# A nanobody against a GntR-family transcriptional regulator

The starting design was a 124-residue nanobody set against a mostly helical surface of a GntR-family DNA-binding transcriptional regulator from Alphaproteobacteria. All structures and binding effects here were computed, not measured, and may be mistaken.

Target sequence: MAKEISKQLTEMIVRGTYRPGDRLDEQSLADQFSVSRTPVREAIVKLASAGLVQLRPRRSALVRRMSEAELSEAFEAMGEIEGLCASYAAQRLSEAQRLRLKALMQISEQACRDGDATQAQDMDNEFHELIHSGVRNWMITSVARETRLKVSPYSAIGFIFDSEVIDLSVPHKQHCAIADAILAGDAAAARSLMVEHVGHNYLTLQELLSQAQRHSGTSLFENEED

Starting design: EVQLVESGGGVVQPGRSLRLSCAASGFTISFSYMHWVRQAPGKGLEWIGNIGLLGTTFYNPSLKSLVTISRDDSTNTLYLQMNSLRAEDTAIYYCARARSGDWMRVLRGGLSYWGKGTLVTVSS

Here is the predicted structure of the unmutated complex.
């Protein structure tokens, strides 16, 4: 039970249902999942040990906030790791995975034409996961998944705003370029294009966080003394 | 034309198992998020779980130990295996096609197609 709850909480964080600094109230989650509080508490502790959640004495846990410096370092690392994954995938994707990659690009294109940010976010997650699974190195795959998960509360912010703020076609075109390099077996191009893509995502995220802070007055960065 | 046809419902005794099927036509199920949802008499919709494009499954945590979702890509069919059935599992069971794994959006009717449902009655 606690394992499935932690899986669902992770998915909710990845999707942006819970944002950096949001409270994870045990009773509310227990009610939402129709379970007791004990497995919810166990799941929250598991997410905290994975670095996704911050425990607080006598208070609800929070989705972890990062400082600006921590976030910058995390995206730098993610760029290199995702780039390495793309280079391996260029050499190691199975034929079935190649067909799946082509299909994902078609579905993602339709999501962009429809302005469907939720579908676009799901396609982004499926794109990176397919690349990770195509690495065929369990240690690299594990590191890539952990790294992407740690930044996911911030990455999700890029999909929460409506399409007028976010041009979904830009990341889609970048994904298509990476996919073309992978399908062509061009490991060096796949690596470089992925690093560039992650860097662009970080710059976009910085702008969005600045806008959100000005409008809401709520800081998504950990910059308080306490 | 997109069609989803659930089958395998009926009257079953408590403690028994039942496998529901959802035959899909007009699209390939492995390129969609496929969901199972049920509605007990007089109750709201309850999400059971889904299966994503790469085969990853997510479940309602309260139901995880009782259900398993699978699909057969060669027959374009989604399955729901239910075990240790109880009277409270009496419901109409629906399969749904969605563009997203976001089950909260699916329950609110956003961008999804639903089958007509199959009735499962658990009674002694």

Numbering is sequential along each chain and follows no antibody scheme. The binder's F58 and Y59, with nearby framework residues, lay along the target's N-terminal helix. Binder F31, Y33, L53 and L54 covered a second patch, around target R100 and the helix bearing D122 to L130. CDR3 reached target R15 and the acidic stretch from D114 to D122.

## CDR2 and CDR3 contacts

Round 1 tried L54Q+F58K+S100K, which was predicted to bind far worse than the start. Binder L54 had rested against target R100, E129 and L130, and binder F58 against target K7, Q8 and E11, while binder S100 hydrogen-bonded to target R15 and D122. The variant could not be placed reliably, so its contacts were unknown. Losing two hydrophobic side chains while adding lysines near basic target residues may have been responsible. The start remained the parent sequence.

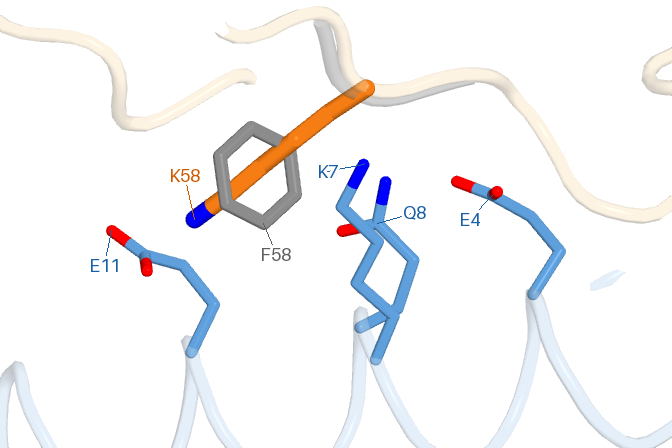
F58K overlaid on the parent pose near target E4, K7, Q8 and E11, with the old side chain gray, the new one orange and target residues blue. In every panel, a dashed line is a polar contact in that particular model; the text goes by what most predictions agree on, which may be fewer bonds.

For F31L+R99K+S100Y, in round 2, the predicted effect was positive. The smaller L31 kept its contact with target A103 but left target R100. Binder K99 formed a salt bridge with target D116, where arginine had paired with D114. Binder Y100 gave up serine's hydrogen bonds for one to target D116 and lay against D116, T118 and Q119.

Elsewhere, binder M104 met target Q32, while binder L53, S62 and R105 lost their respective links to target M123, S34 and D116. The tyrosine's broad surface plausibly helped outweigh these losses, although no swap was tested alone. All three entered the parent sequence.

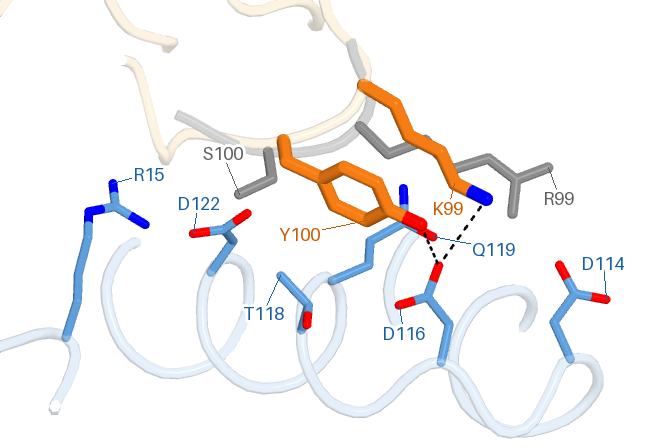
S100Y and R99K among target R15, D114, D116, T118, Q119 and D122.

Round 3 introduced L31F+Y100S+M104E, with a strongly negative predicted effect. No dependable pose emerged. Two swaps restored starting residues, removing the tyrosine from target D116, T118 and Q119, and the third put a charge where methionine had touched target Q32. Since the start had accommodated F31 and S100, the glutamate was a reasonable suspect, though the reversions may also have mattered.

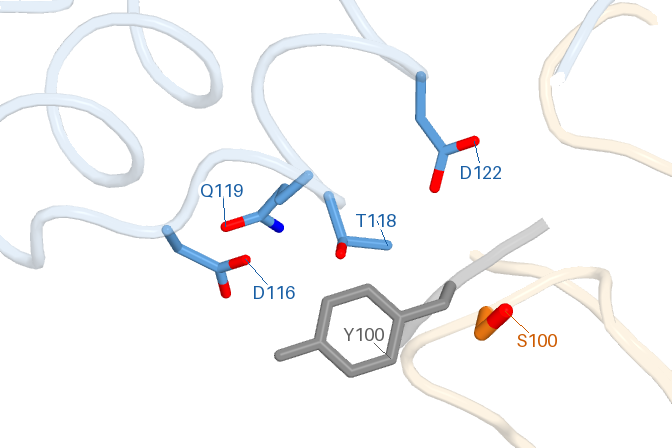
Y100S superimposed on the parent pose beside target D116, T118, Q119 and D122.

## The surface around target E126 and L130

The round 4 variant, Y33A+L54D, was predicted to bind much worse. Binder Y33 had leaned on target D122 and hydrogen-bonded to E126, and alanine offered neither ring nor hydroxyl. Aspartate at binder position 54 would bring negative charge toward target E129 and the nonpolar L130. Either change might explain why the binder's position became uncertain.

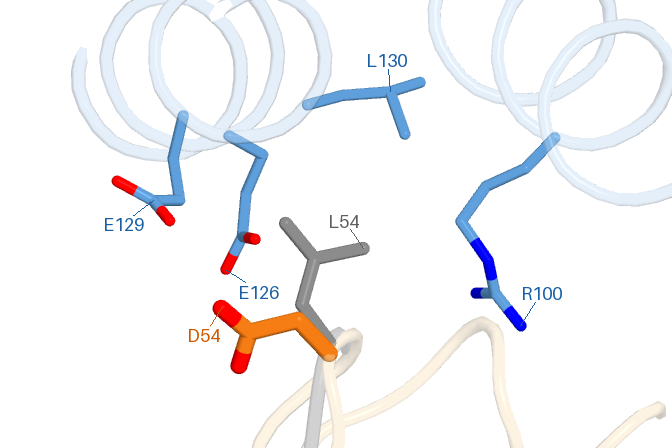
L54D overlaid on the parent pose with target R100, E126, E129 and L130.

In round 5, L54E+K99R had a large negative predicted effect, and the complex was poorly defined. Arginine retained the charge with which binder K99 had paired with target D116, and it had been present at the start. That pointed tentatively to L54E, whose carboxylate would approach target E129 despite the potential partner in target R100.

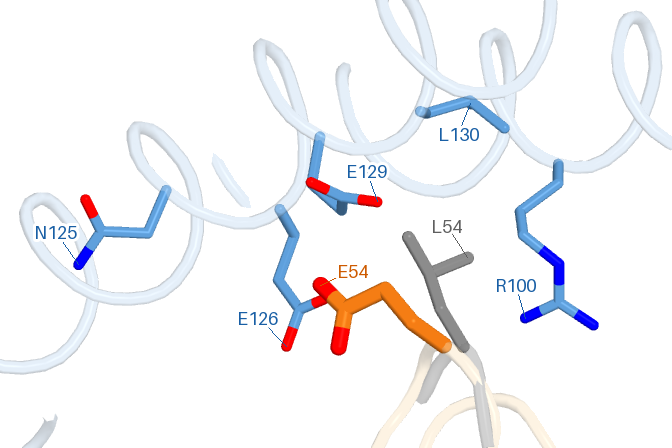
L54E set onto the parent pose amid target R100, N125, E126, E129 and L130.

## The N-terminal helix and the neighboring patches

Round 6 tested Y33N+F58D, and this pair was predicted to bind far worse. It removed one aromatic ring from target D122 and another from target K7, Q8 and E11, leaving no trustworthy placement. Long polar side chains offer methylene groups for a ring to cover. Aspartate would probably cover them poorly and could repel target E11.

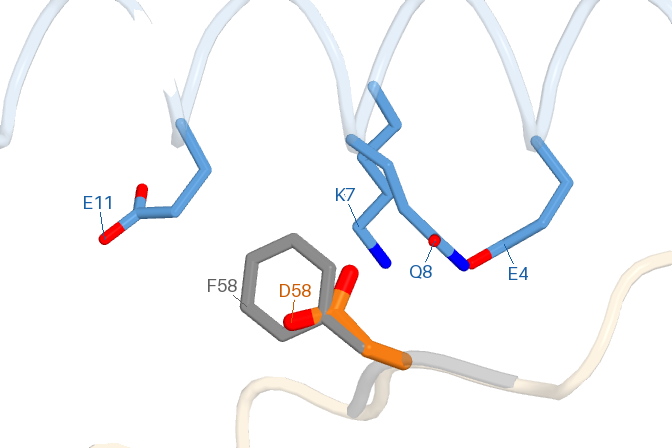
F58D superimposed on the parent pose by target E4, K7, Q8 and E11.

With L53I+Y100S in round 7, the predicted effect was sharply negative. In the parent sequence, binder L53 touched target E126 and made a backbone hydrogen bond to target R100. Isoleucine branches closer to the backbone and might have disturbed that fit, while serine again removed the ring beside target T118 and Q119. The variant's model was too uncertain to separate these possibilities.

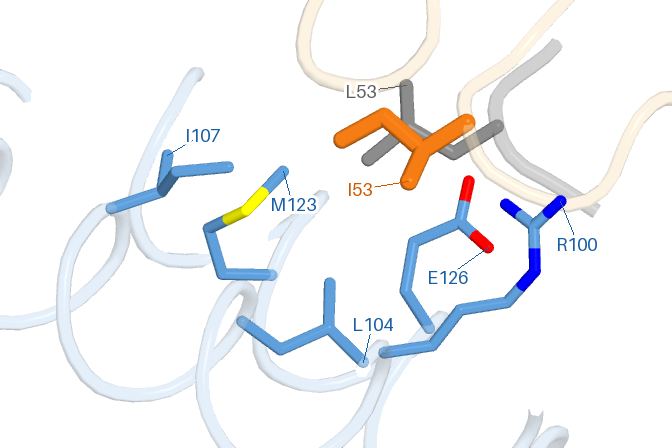
L53I with target R100, L104, I107, M123 and E126.

Y33K+G101D+W103Q, in round 8, was predicted to bind much worse and gave no reliable complex. Binder G101 had made a backbone hydrogen bond to target D122, so aspartate there would bring two acids together. Binder Y33 and W103 also lost the rings that had met target D122 and Q8, respectively. Any attraction between the new lysine and the acidic helix apparently failed to compensate.

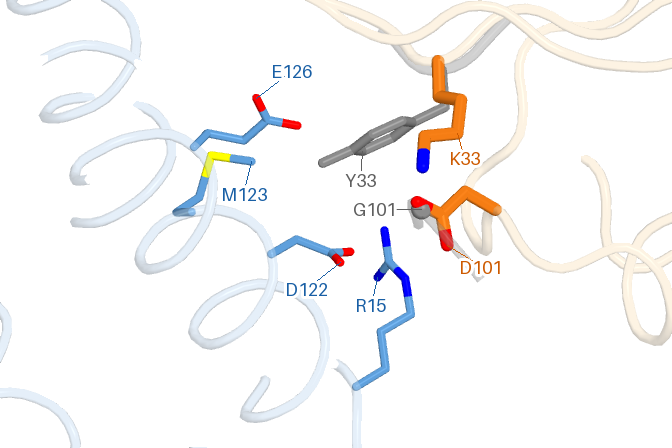
Y33K and G101D overlaid on the parent pose near target R15, D122, M123 and E126.

Round 9 brought L54Q+Y59V and a strongly negative predicted effect, with the binding geometry unresolved. Glutamine made the contact with target L130 polar without adding charge. Binder Y59 had lain against target E4 and made backbone hydrogen bonds to E4 and Q8. Valine could in principle keep those bonds, so lost side-chain contact at either site was a plausible cause.

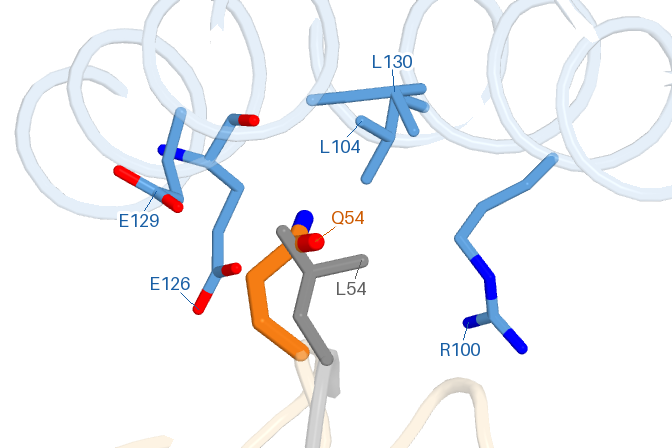
L54Q set onto the parent pose beside target R100, L104, E126, E129 and L130.

In round 10, Y59F+K99Y was predicted to bind far worse. Phenylalanine preserved the ring beside target E4, whereas tyrosine at binder position 99 could not preserve the salt bridge to target D116. The lost charge seemed the likelier cause, but without a credible pose or a single swap, the missing hydroxyl could not be excluded.

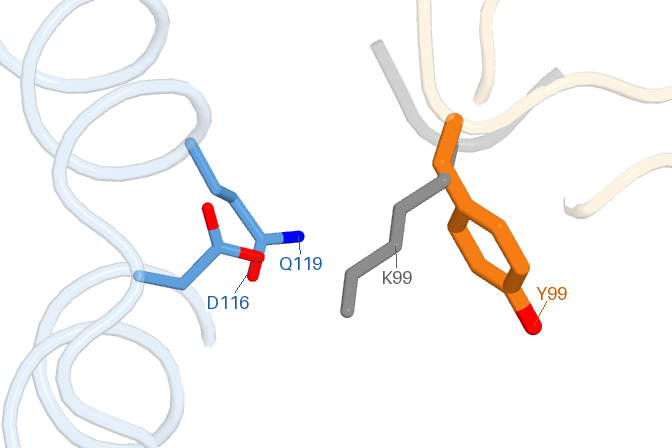
K99Y superimposed on the parent pose with target D116 and Q119.

## Target R100 and the acidic face

The swaps of round 11, S30R+L53V+W103P, had a large negative predicted effect. Binder S30 had hydrogen-bonded to target R100, where arginine would set like charges together. Valine shortened the side chain touching target E126, and proline removed the ring on target Q8 while constraining CDR3. Any of these could have left the binder without a settled position.

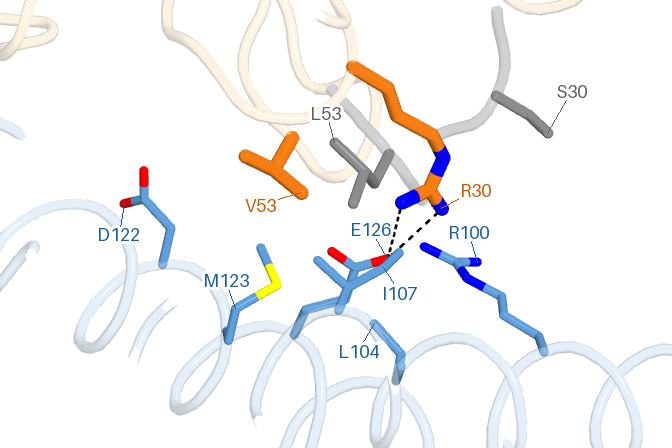
L53V and S30R near target R100, L104, I107, D122, M123 and E126.

Round 12 made Y33L+Y100N, a variant predicted to bind much worse and placed only doubtfully. Leucine could not reproduce the hydrogen bond to target E126. Asparagine could form hydrogen bonds but probably lacked the reach to span target D116, T118 and Q119. Each replacement thus retained only part of tyrosine's chemistry.

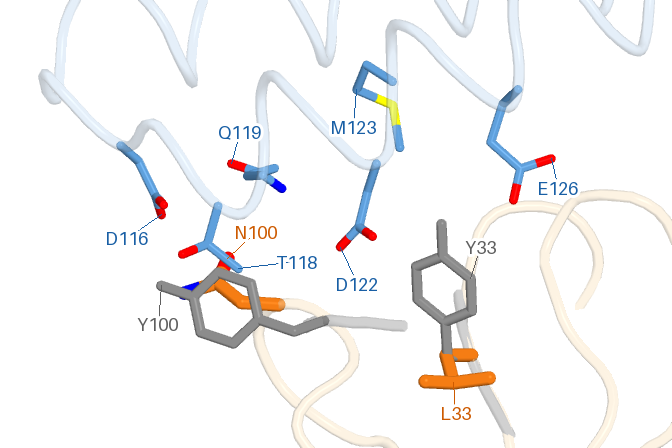
Y100N and Y33L overlaid on the parent pose among target D116, T118, Q119, D122, M123 and E126.

For Y33W+L54K+D102R in round 13, the predicted effect was strongly negative, and no clear pose was found. Tryptophan added bulk and removed the hydroxyl near target E126. Binder D102 had only grazed target R15, but arginine there could repel it. Acidic, neutral polar and basic replacements of binder L54 had now all appeared in poorer variants, suggesting a need for nonpolar contact, although each came with other swaps.

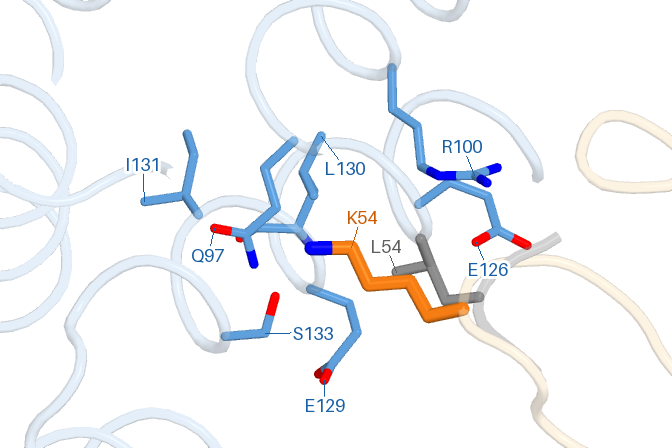
L54K set onto the parent pose with target R100, E126, E129, L130 and their neighbors.

Round 14 tried Y33F+F58Y+Y100W, which was predicted to bind far worse. All three sites stayed aromatic, yet the placement became unreliable. The swaps removed the hydroxyls available to target E126 and D116 and added one near target K7, Q8 and E11. Aromatic character alone therefore seemed insufficient at one or more of these sites.

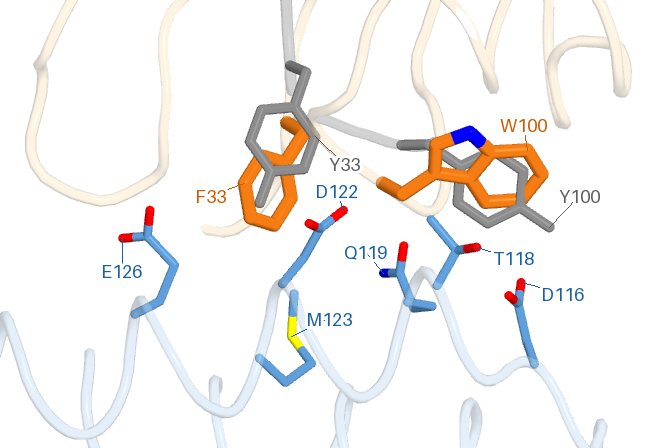
Y100W and Y33F beside target D116, T118, Q119, D122, M123 and E126.

Round 15 tried G52R+G101A, which was predicted to bind far better than the parent sequence from round 2. Binder G52 had made no steady contact, whereas R52 formed salt bridges with target E11 and E126, linking two helices. Binder A101 kept the backbone hydrogen bond to target D122. Binder Y33 gained close contact with target M123 and E126, and binder D102 formed a salt bridge with target R15. The arginine offered the most direct explanation, but alanine may also have steadied CDR3, and neither was isolated. Both swaps were kept.

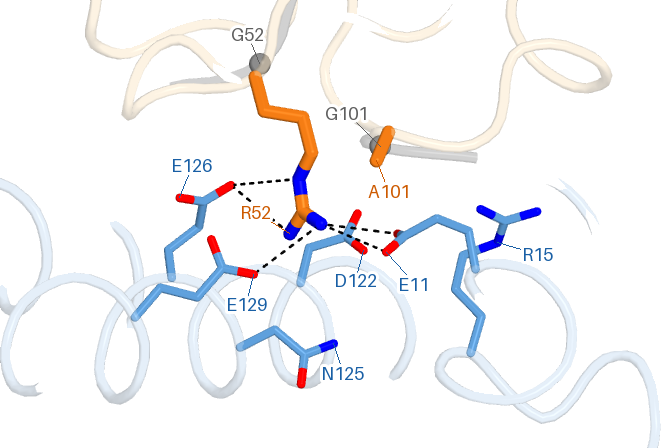
G52R and G101A among target E11, R15, D122, N125, E126 and E129.

## The whole interface

The best design carried F31L+G52R+R99K+S100Y+G101A. It was predicted to bind far better than the start, through a confidently modelled interface.

Final design: EVQLVESGGGVVQPGRSLRLSCAASGFTISLSYMHWVRQAPGKGLEWIGNIRLLGTTFYNPSLKSLVTISRDDSTNTLYLQMNSLRAEDTAIYYCARAKYADWMRVLRGGLSYWGKGTLVTVSS

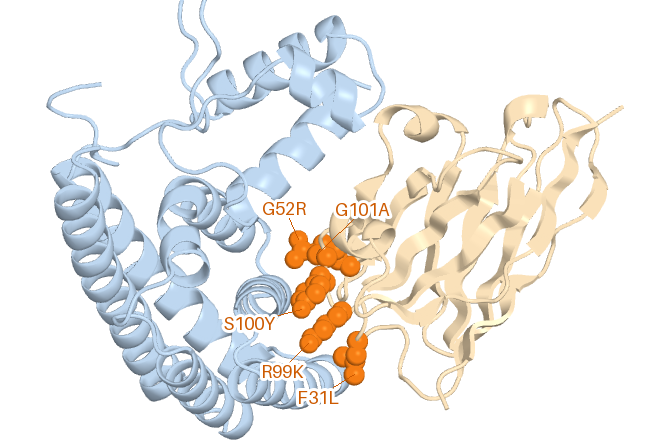
The final complex, with the target pale blue, the binder pale orange and side chains that differ from the start as orange spheres.

The predictions favored a binder that met the target's acids with well-placed cations and hydroxyls: R52 between target E11 and E126, K99 and Y100 at target D116, and Y33 at target E126. They also favored retaining hydrophobic L53, L54 and F58 against the helices, Y59 beside target E4, a small uncharged residue at binder position 101, and aspartate at 102 facing target R15.

Because swaps always came in groups, each preference remained an inference. On that evidence, the changes to avoid were polar or charged residues at binder position 54, charges at 58, replacement of the tyrosines at 33 and 100, and new like charges beside target R15, R100 or D122.